Nanobody Design against a Cryobacterium Hpt Domain

The target was an Hpt domain-containing protein from Cryobacterium.

Target sequence: MTREEGAHLEQAALRDLDEQLGGDSVPQQRFVGDFVALWGVRTERLERALDHAHLHDADVVLLSIRSTSRMLGAVRLEAEAALMHRAVLRGDVSVARAHLPRLCSLGTEACRDLKAHFSL

Starting nanobody, numbered sequentially along the chain: QVQLQESGGGLVQPGGSLRLSCAASGSIFFLSIMGWYRQTPGNQRELVATILDEDFPTYADSLKGRFTISRENAENTVYLQMNSLKPEDTAIYYCKYLILGFAFDADDYWGQGTQVTVSS

All structures and binding effects here were predicted rather than measured, and experiments might show otherwise.

Step 1. With L31Y/Y59K, the binder was predicted to hold the target less avidly than the starting design did. The pair added a polar aromatic ring to CDR1 and exchanged one for a positive charge in CDR2. Neither design could be placed reliably on the target, so contacts offered no explanation. The starting design remained the running best.

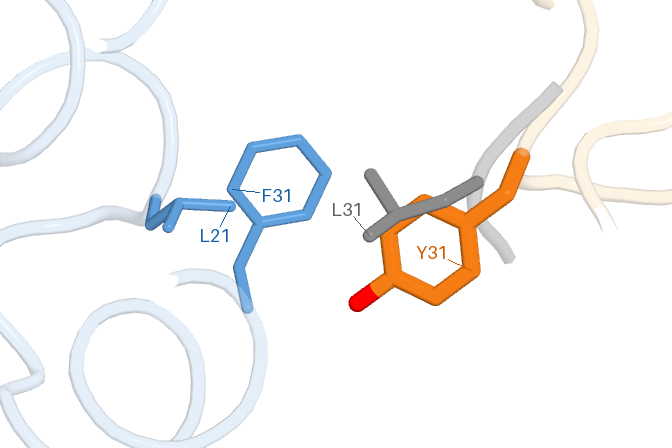
The L31Y replacement near target Leu21 and Phe31, with the old side chain in gray, the new one in orange and target residues in blue. In every panel, a dashed line is a polar contact in that particular model; some don't hold up in repeat predictions, and the text doesn't count them.

Step 2. Due to L52K, the modelled interaction was undermined. A branched hydrophobic side chain in CDR2 became a flexible, charged one, which is generally costlier to bury. The binding position was still uncertain, so that cost was only a possible cause. The binder kept Leu52.

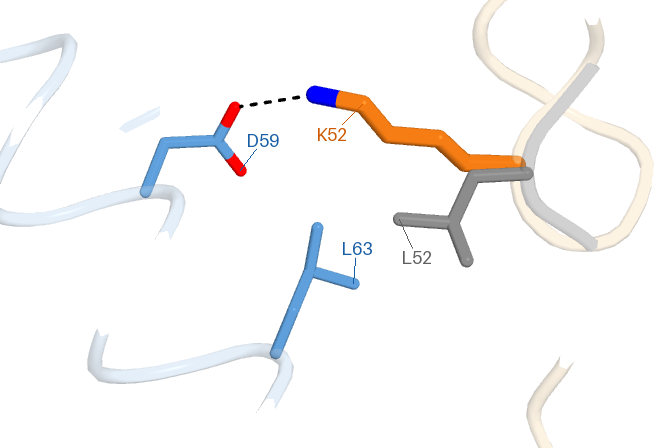
L52K in the superposed designs, with target Asp59 and Leu63.

Step 3. For F30D/T50L/F56M, predicted affinity diminished versus the running best. These replacements removed aromatic rings from CDR1 and CDR2 and made position 50 more hydrophobic. Again no dependable complex emerged to explain the result, and none was kept.

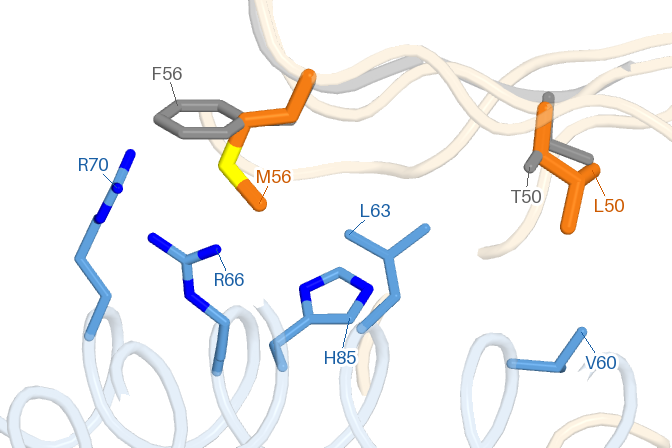
F56M and T50L in the superposed designs, with target Val60, Leu63, Arg66, Arg70 and His85.

Step 4. With T58D/F104A/A106P, the binder was expected to bind more avidly, and it took up a defined position for the first time. Its Asp58, in CDR2, formed a salt bridge with target Arg66. In CDR3, Pro106 lay against target Arg42, Val60 and Ser64, with a backbone hydrogen bond to Arg45, while Ala104 only grazed Arg42. Charge pairing, a stiffer loop and the removal of a bulky ring could each have helped. This variant became the running best.

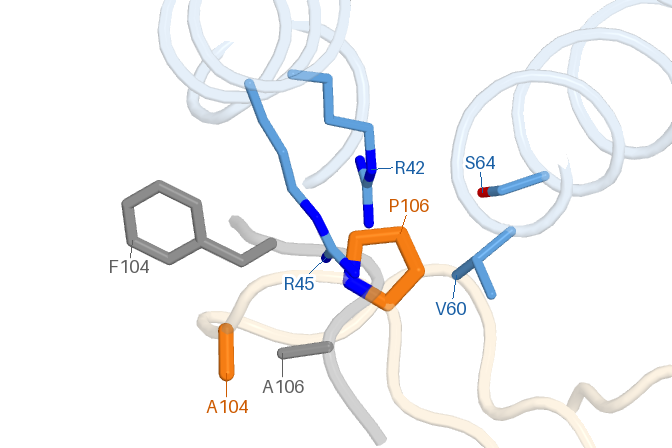
A106P and F104A in the superposed designs, with target Arg42, Arg45, Val60 and Ser64.

Step 5. Due to D58Y, the contacts changed, but the predicted strength of the interaction was essentially undisturbed. The tyrosine rested against target Arg66 in place of the salt bridge. Elsewhere, binder Tyr37 met target Asp59, and binder Asp53 gained a hydrogen bond to target Gln20. Arginine can pair with an aromatic ring as well as a carboxylate, which may explain the even trade. Asp58 was retained.

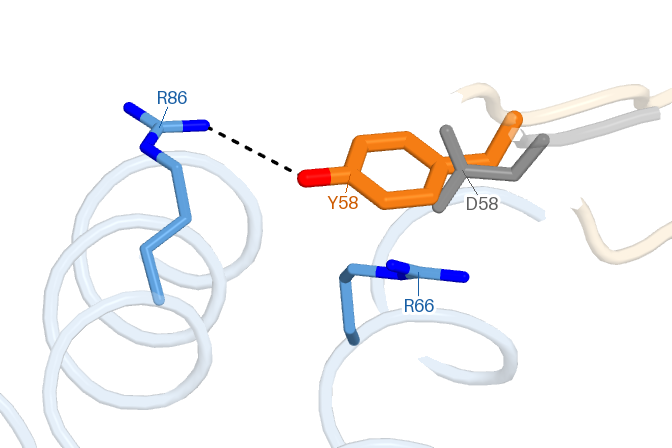
D58Y beside target Arg66 and Arg86.

Step 6. For I33V, predicted affinity improved greatly over the running best. In CDR1, Ile33 had touched target Leu63 and Ser67, whereas the shorter valine touched only Leu63. Binder Leu52 now reached target Arg70, and the Tyr37 and Asp53 contacts of step 5 reappeared. Removing one carbon may have let the binder settle more comfortably against the helix, although the contacts alone did not account for so large a gain. Val33 was carried forward.

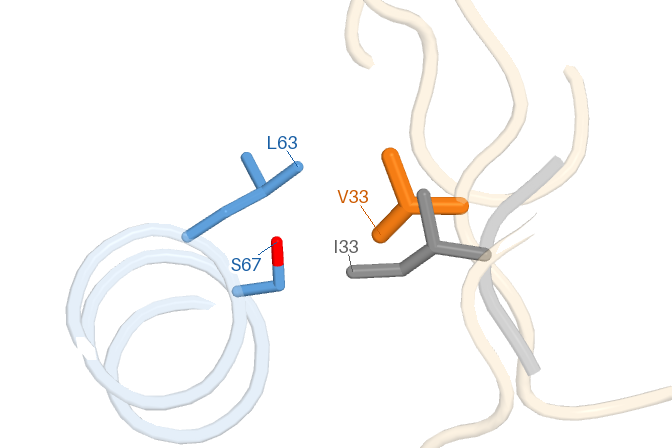
I33V beside target Leu63 and Ser67.

Step 7. With D53S/A103G, the binder was predicted to bind more avidly. In CDR2, the hydrogen bond from Asp53 to target Gln20 gave way to a faint contact from serine. In CDR3, Ala103 had brushed target Leu38 and Arg42, and glycine brushed Asp34 and Leu38. These contacts did not explain the gain, which might have come from shedding a charge or freeing the backbone. Both replacements entered the running best.

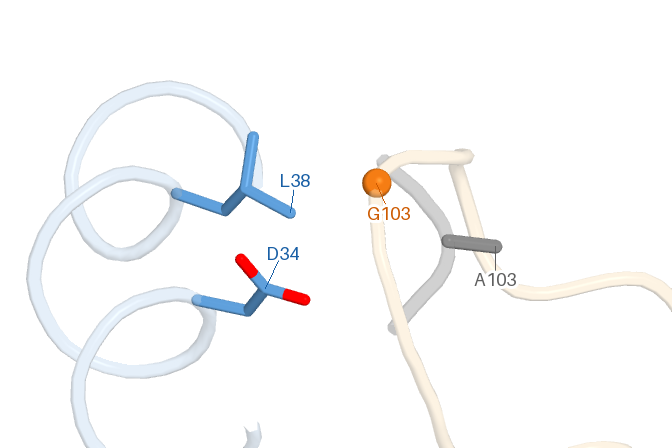
A103G near target Asp34 and Leu38.

Step 8. Due to L52T/E54S/F56Y, all in CDR2, the modelled interaction was reinforced. Thr52 kept the leucine's contacts with target Ser67 and Met71 but no longer reached Arg70. Where Glu54 had lacked a steady partner, Ser54 formed a hydrogen bond to target Gln20 and touched Met71. Tyr56 preserved the phenylalanine's contact with target Arg70 and extended to Ala13 and Asp16, forming a hydrogen bond to the latter.

Nearby, binder Ser53 and the Phe30 backbone gained hydrogen bonds to Gln20, and Val33 reached Ser67, while binder Leu31 and Thr50 drew away from Met71 and Leu63, respectively. The hydroxyl groups seemed well suited to this partly polar surface, though their separate contributions were unknown. All three replacements were kept.

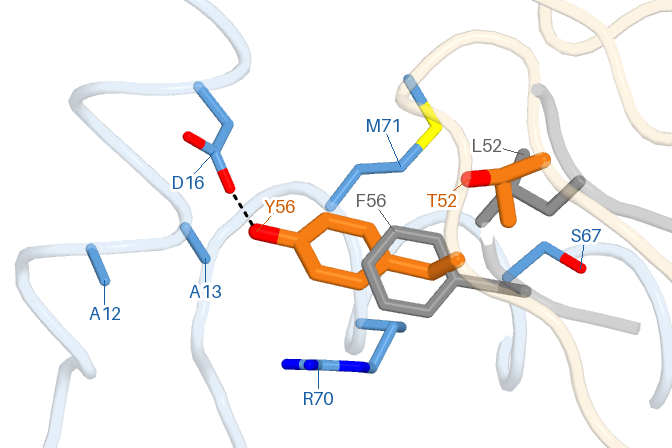
L52T and F56Y with target Ala13, Asp16, Ser67, Arg70 and Met71.

Step 9. For S54F/L100Y/F102D, predicted affinity diminished sharply versus the running best. Phe54 added contact with target Leu17 but gave up the serine's hydrogen bond to Gln20. In CDR3, Tyr100 kept the leucine's contacts with target Ser64, Ser67 and Thr68, and added Phe31, Met71 and a hydrogen bond to Ser67. Binder Phe102 had covered target Pro27, Arg30 and Phe31, whereas aspartate merely approached the like-charged Asp34. The binder also lost its Phe30 and Ser53 bonds to Gln20 and its Val33 contact with Ser67. The new rings apparently could not offset these losses, and may have caused some by crowding. The design from step 8 stood.

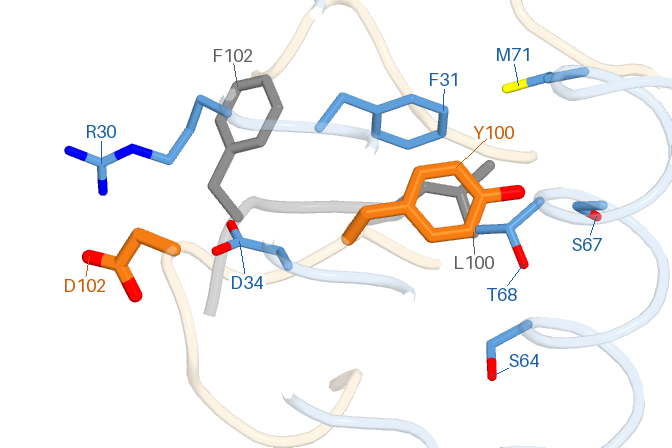
L100Y and F102D with target Arg30, Phe31, Asp34, Ser64, Ser67, Thr68 and Met71.

Step 10. With L31N, the binder was expected to bind less avidly. Like the leucine, this CDR1 asparagine touched target Phe31, and it added contact with Met71 and a hydrogen bond to Gln20. The extra contacts did not explain the decline, but stripping water from an amide between hydrophobic side chains may have cost more than the bond returned. Leu31 stayed.

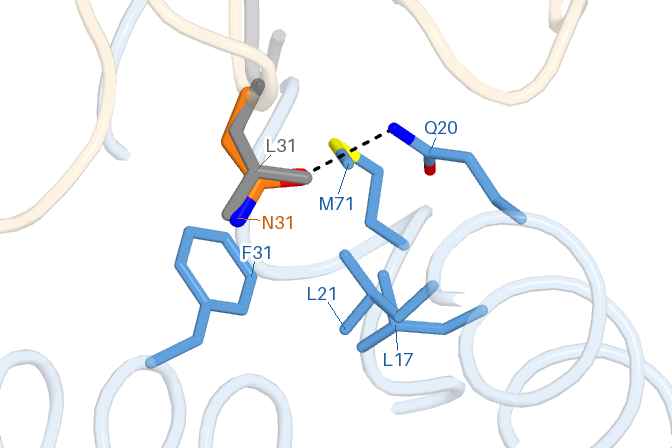
L31N among target Leu17, Gln20, Leu21, Phe31 and Met71.

Step 11. Due to S53N/F102S/D108A, the modelled interaction was severely undermined. Asn53 only skimmed target Gln20 and Met71, losing the serine's hydrogen bond. Ser102 left the Pro27, Arg30 and Phe31 patch and just reached target Asp34. In CDR3, Ala108 removed a charge close to target Asp59, but also a hydrogen bond to His56 and most of the contact with Val60.

Binder Leu31 and Thr50 gained contacts with target Leu17 and Leu63, respectively, but Val33 and Thr52 left Ser67, and Phe30 touched Gln20 without its backbone bond. As in step 9, losing the Phe102 ring was a plausible but unisolated cause. The variant was set aside.

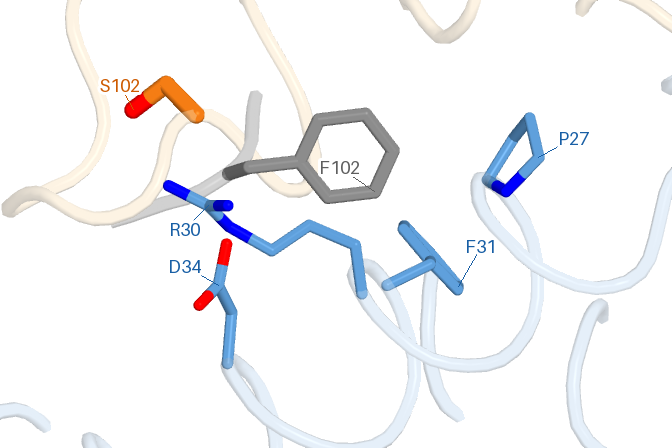
F102S with target Pro27, Arg30, Phe31 and Asp34.

Step 12. For T50L/S53H/D58Y, predicted affinity fell far below the running best, and the binder could no longer be positioned reliably. Previously, Thr50 had lightly touched target Leu63, Ser53 had bonded to Gln20, and Asp58 had paired with Arg66. Since Tyr58 was tolerated in step 5, the added bulk at 50 or 53 was the likelier cause, although the surrounding sequence had since changed. None was kept.

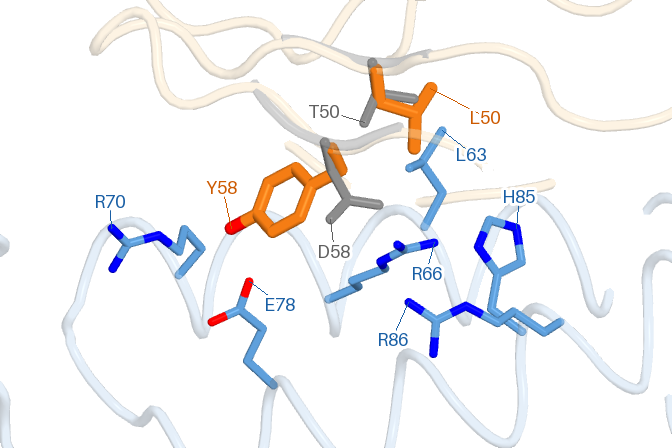
D58Y and T50L in the superposed designs, with target Leu63, Arg66, Arg70, Glu78 and His85.

Step 13. With L100N, the binder was predicted to bind far less avidly, and its placement became uncertain. Leu100 had rested on target Ser64, Ser67 and Thr68. Asparagine is similar in size, so the loss suggested that this stretch of helix needed hydrophobic cover despite its hydroxyl groups. Leu100 was retained.

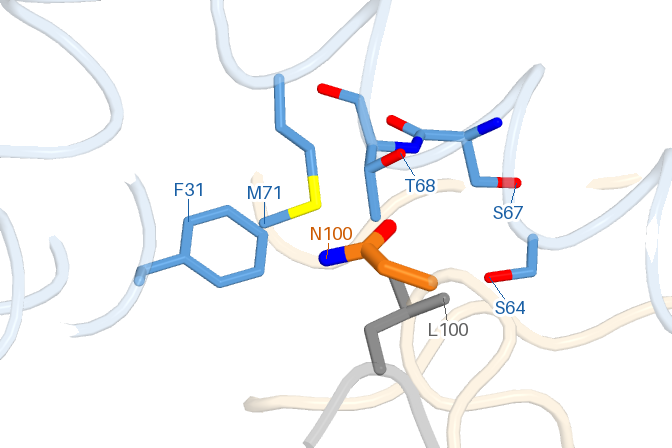
L100N in the superposed designs, with target Phe31, Ser64, Ser67, Thr68 and Met71.

Step 14. Due to T52S, the modelled interaction was greatly undermined. Thr52 had fitted against target Ser67 and Met71, whereas serine only grazed Met71. Binder Leu100 gained contact with Met71, but Val33 left Ser67, and the Phe30 and Ser53 bonds to Gln20 disappeared. The threonine's methyl group probably filled a space that helped seat both CDR1 and CDR2. Thr52 stayed.

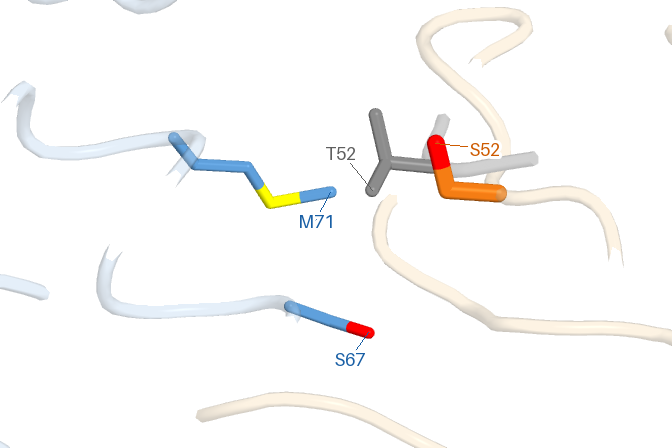
T52S beside target Ser67 and Met71.

Step 15. For S53D/D58S, predicted affinity diminished steeply versus the running best. Asp53 only brushed target Gln20 and Met71, without the serine's hydrogen bond, and Ser58 reduced the Arg66 salt bridge to a hydrogen bond. Binder Leu100 again reached Met71, but Phe30 lost its bond to Gln20, and Val33 and Thr52 left Ser67. Aspartate had bonded to Gln20 in earlier designs, so it may have fitted the remodelled CDR2 less well, though the change at 58 could also have been responsible. Both were discarded.

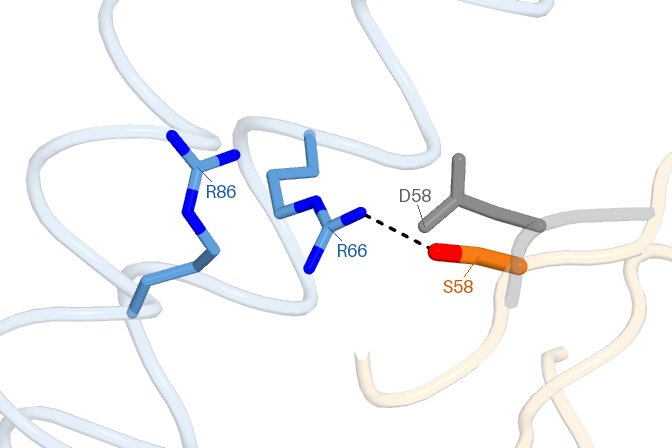
D58S beside target Arg66 and Arg86.

Step 16. With S53T/G103F/D108L, the binder was expected to bind far less avidly, and no trustworthy complex was obtained. The replaced Ser53, Gly103 and Asp108 had formed hydrogen bonds to target Gln20, Asp34 and His56, respectively, the glycine through its backbone. A large ring at 103 might have obstructed that close approach, but the three effects could not be separated. The running best was unchanged.

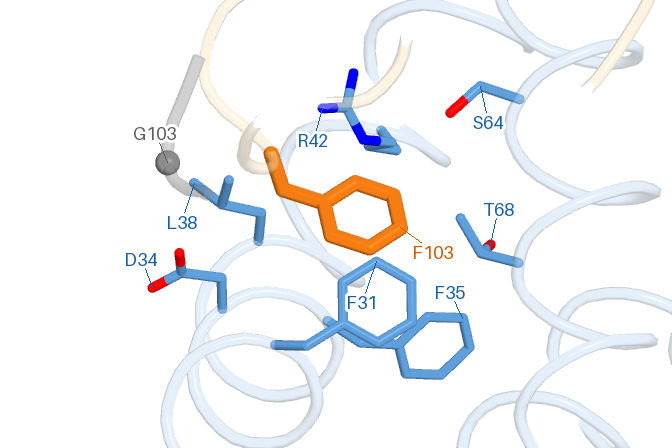
G103F in the superposed designs, with target Phe31, Asp34, Phe35, Leu38 and Arg42.

Step 17. Due to F29S, the modelled interaction was reinforced. Neither side chain at this CDR1 position had a steady target contact. The only difference at the interface was that binder Ser54 now bonded to target Gln20 through its backbone instead of its side chain. Contacts thus explained little, and an indirect effect on loop shape was possible. Ser29 was kept.

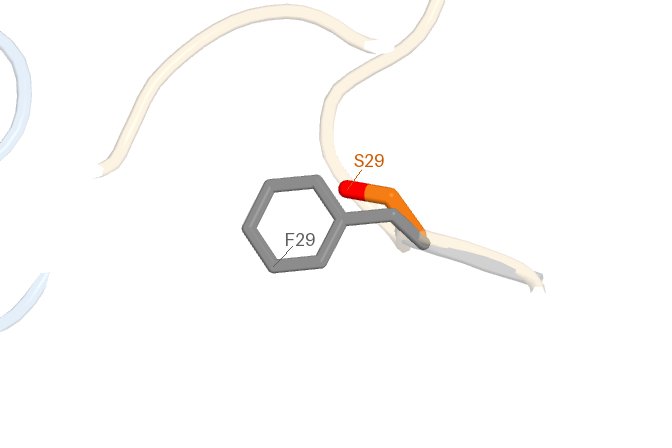
The F29S replacement, with no target residue close enough to be drawn.

The design from step 17 was the best overall, with a confidently modelled interface and far better predicted binding than the start. It carried F29S/I33V/L52T/D53S/E54S/F56Y/T58D/A103G/F104A/A106P.

Final sequence: QVQLQESGGGLVQPGGSLRLSCAASGSISFLSVMGWYRQTPGNQRELVATITSSDYPDYADSLKGRFTISRENAENTVYLQMNSLKPEDTAIYYCKYLILGFGADPDDYWGQGTQVTVSS

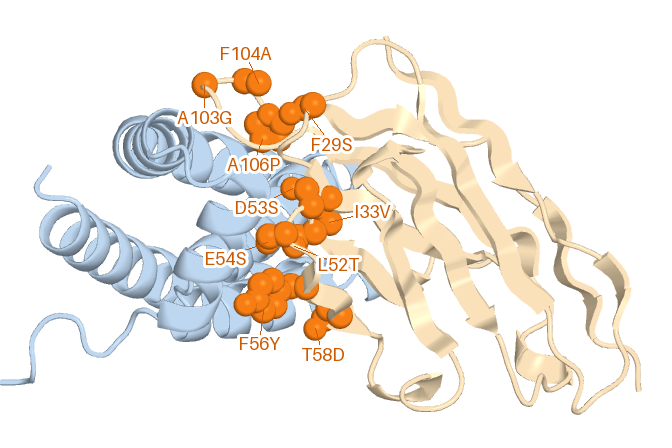
The final complex, with the target in pale blue, the binder in pale orange and side chains that differ from the start as orange spheres.

The predictions favored closely fitted aliphatic groups over the target helix from Leu63 to Met71, supplied by binder Val33, Thr52, Leu98 and Leu100. Single replacements supported valine over isoleucine at 33, threonine over serine at 52, and leucine over asparagine both at 100 and at 31, which faced target Phe31.

Around this core, the favored design used small serines at 53 and 54 near target Gln20, Tyr56 against Asp16 and Arg70, and Asp58 opposite Arg66, where tyrosine had also served. Its CDR3 placed aromatic Phe102 against target Pro27 and Arg30, compact Gly103, Ala104 and Pro106 along Asp34 to Arg45, and Asp108 at His56. These choices were tested mostly in combination and were individually less certain. Binder Lys96 and Asp105 formed salt bridges with target Asp59 and Arg42, and framework Tyr37 and Leu47 covered Leu89, but none of these was varied.

The predictions argued against polar substitutes for Leu31 and Leu100 and against trimming Thr52, and more tentatively against removing the ring at 102 or adding bulk at 50, 53, 54 or 103. Preserving the hydrogen bonds to target Gln20 and the fit over Ser67 appeared to matter more than simply adding contacts.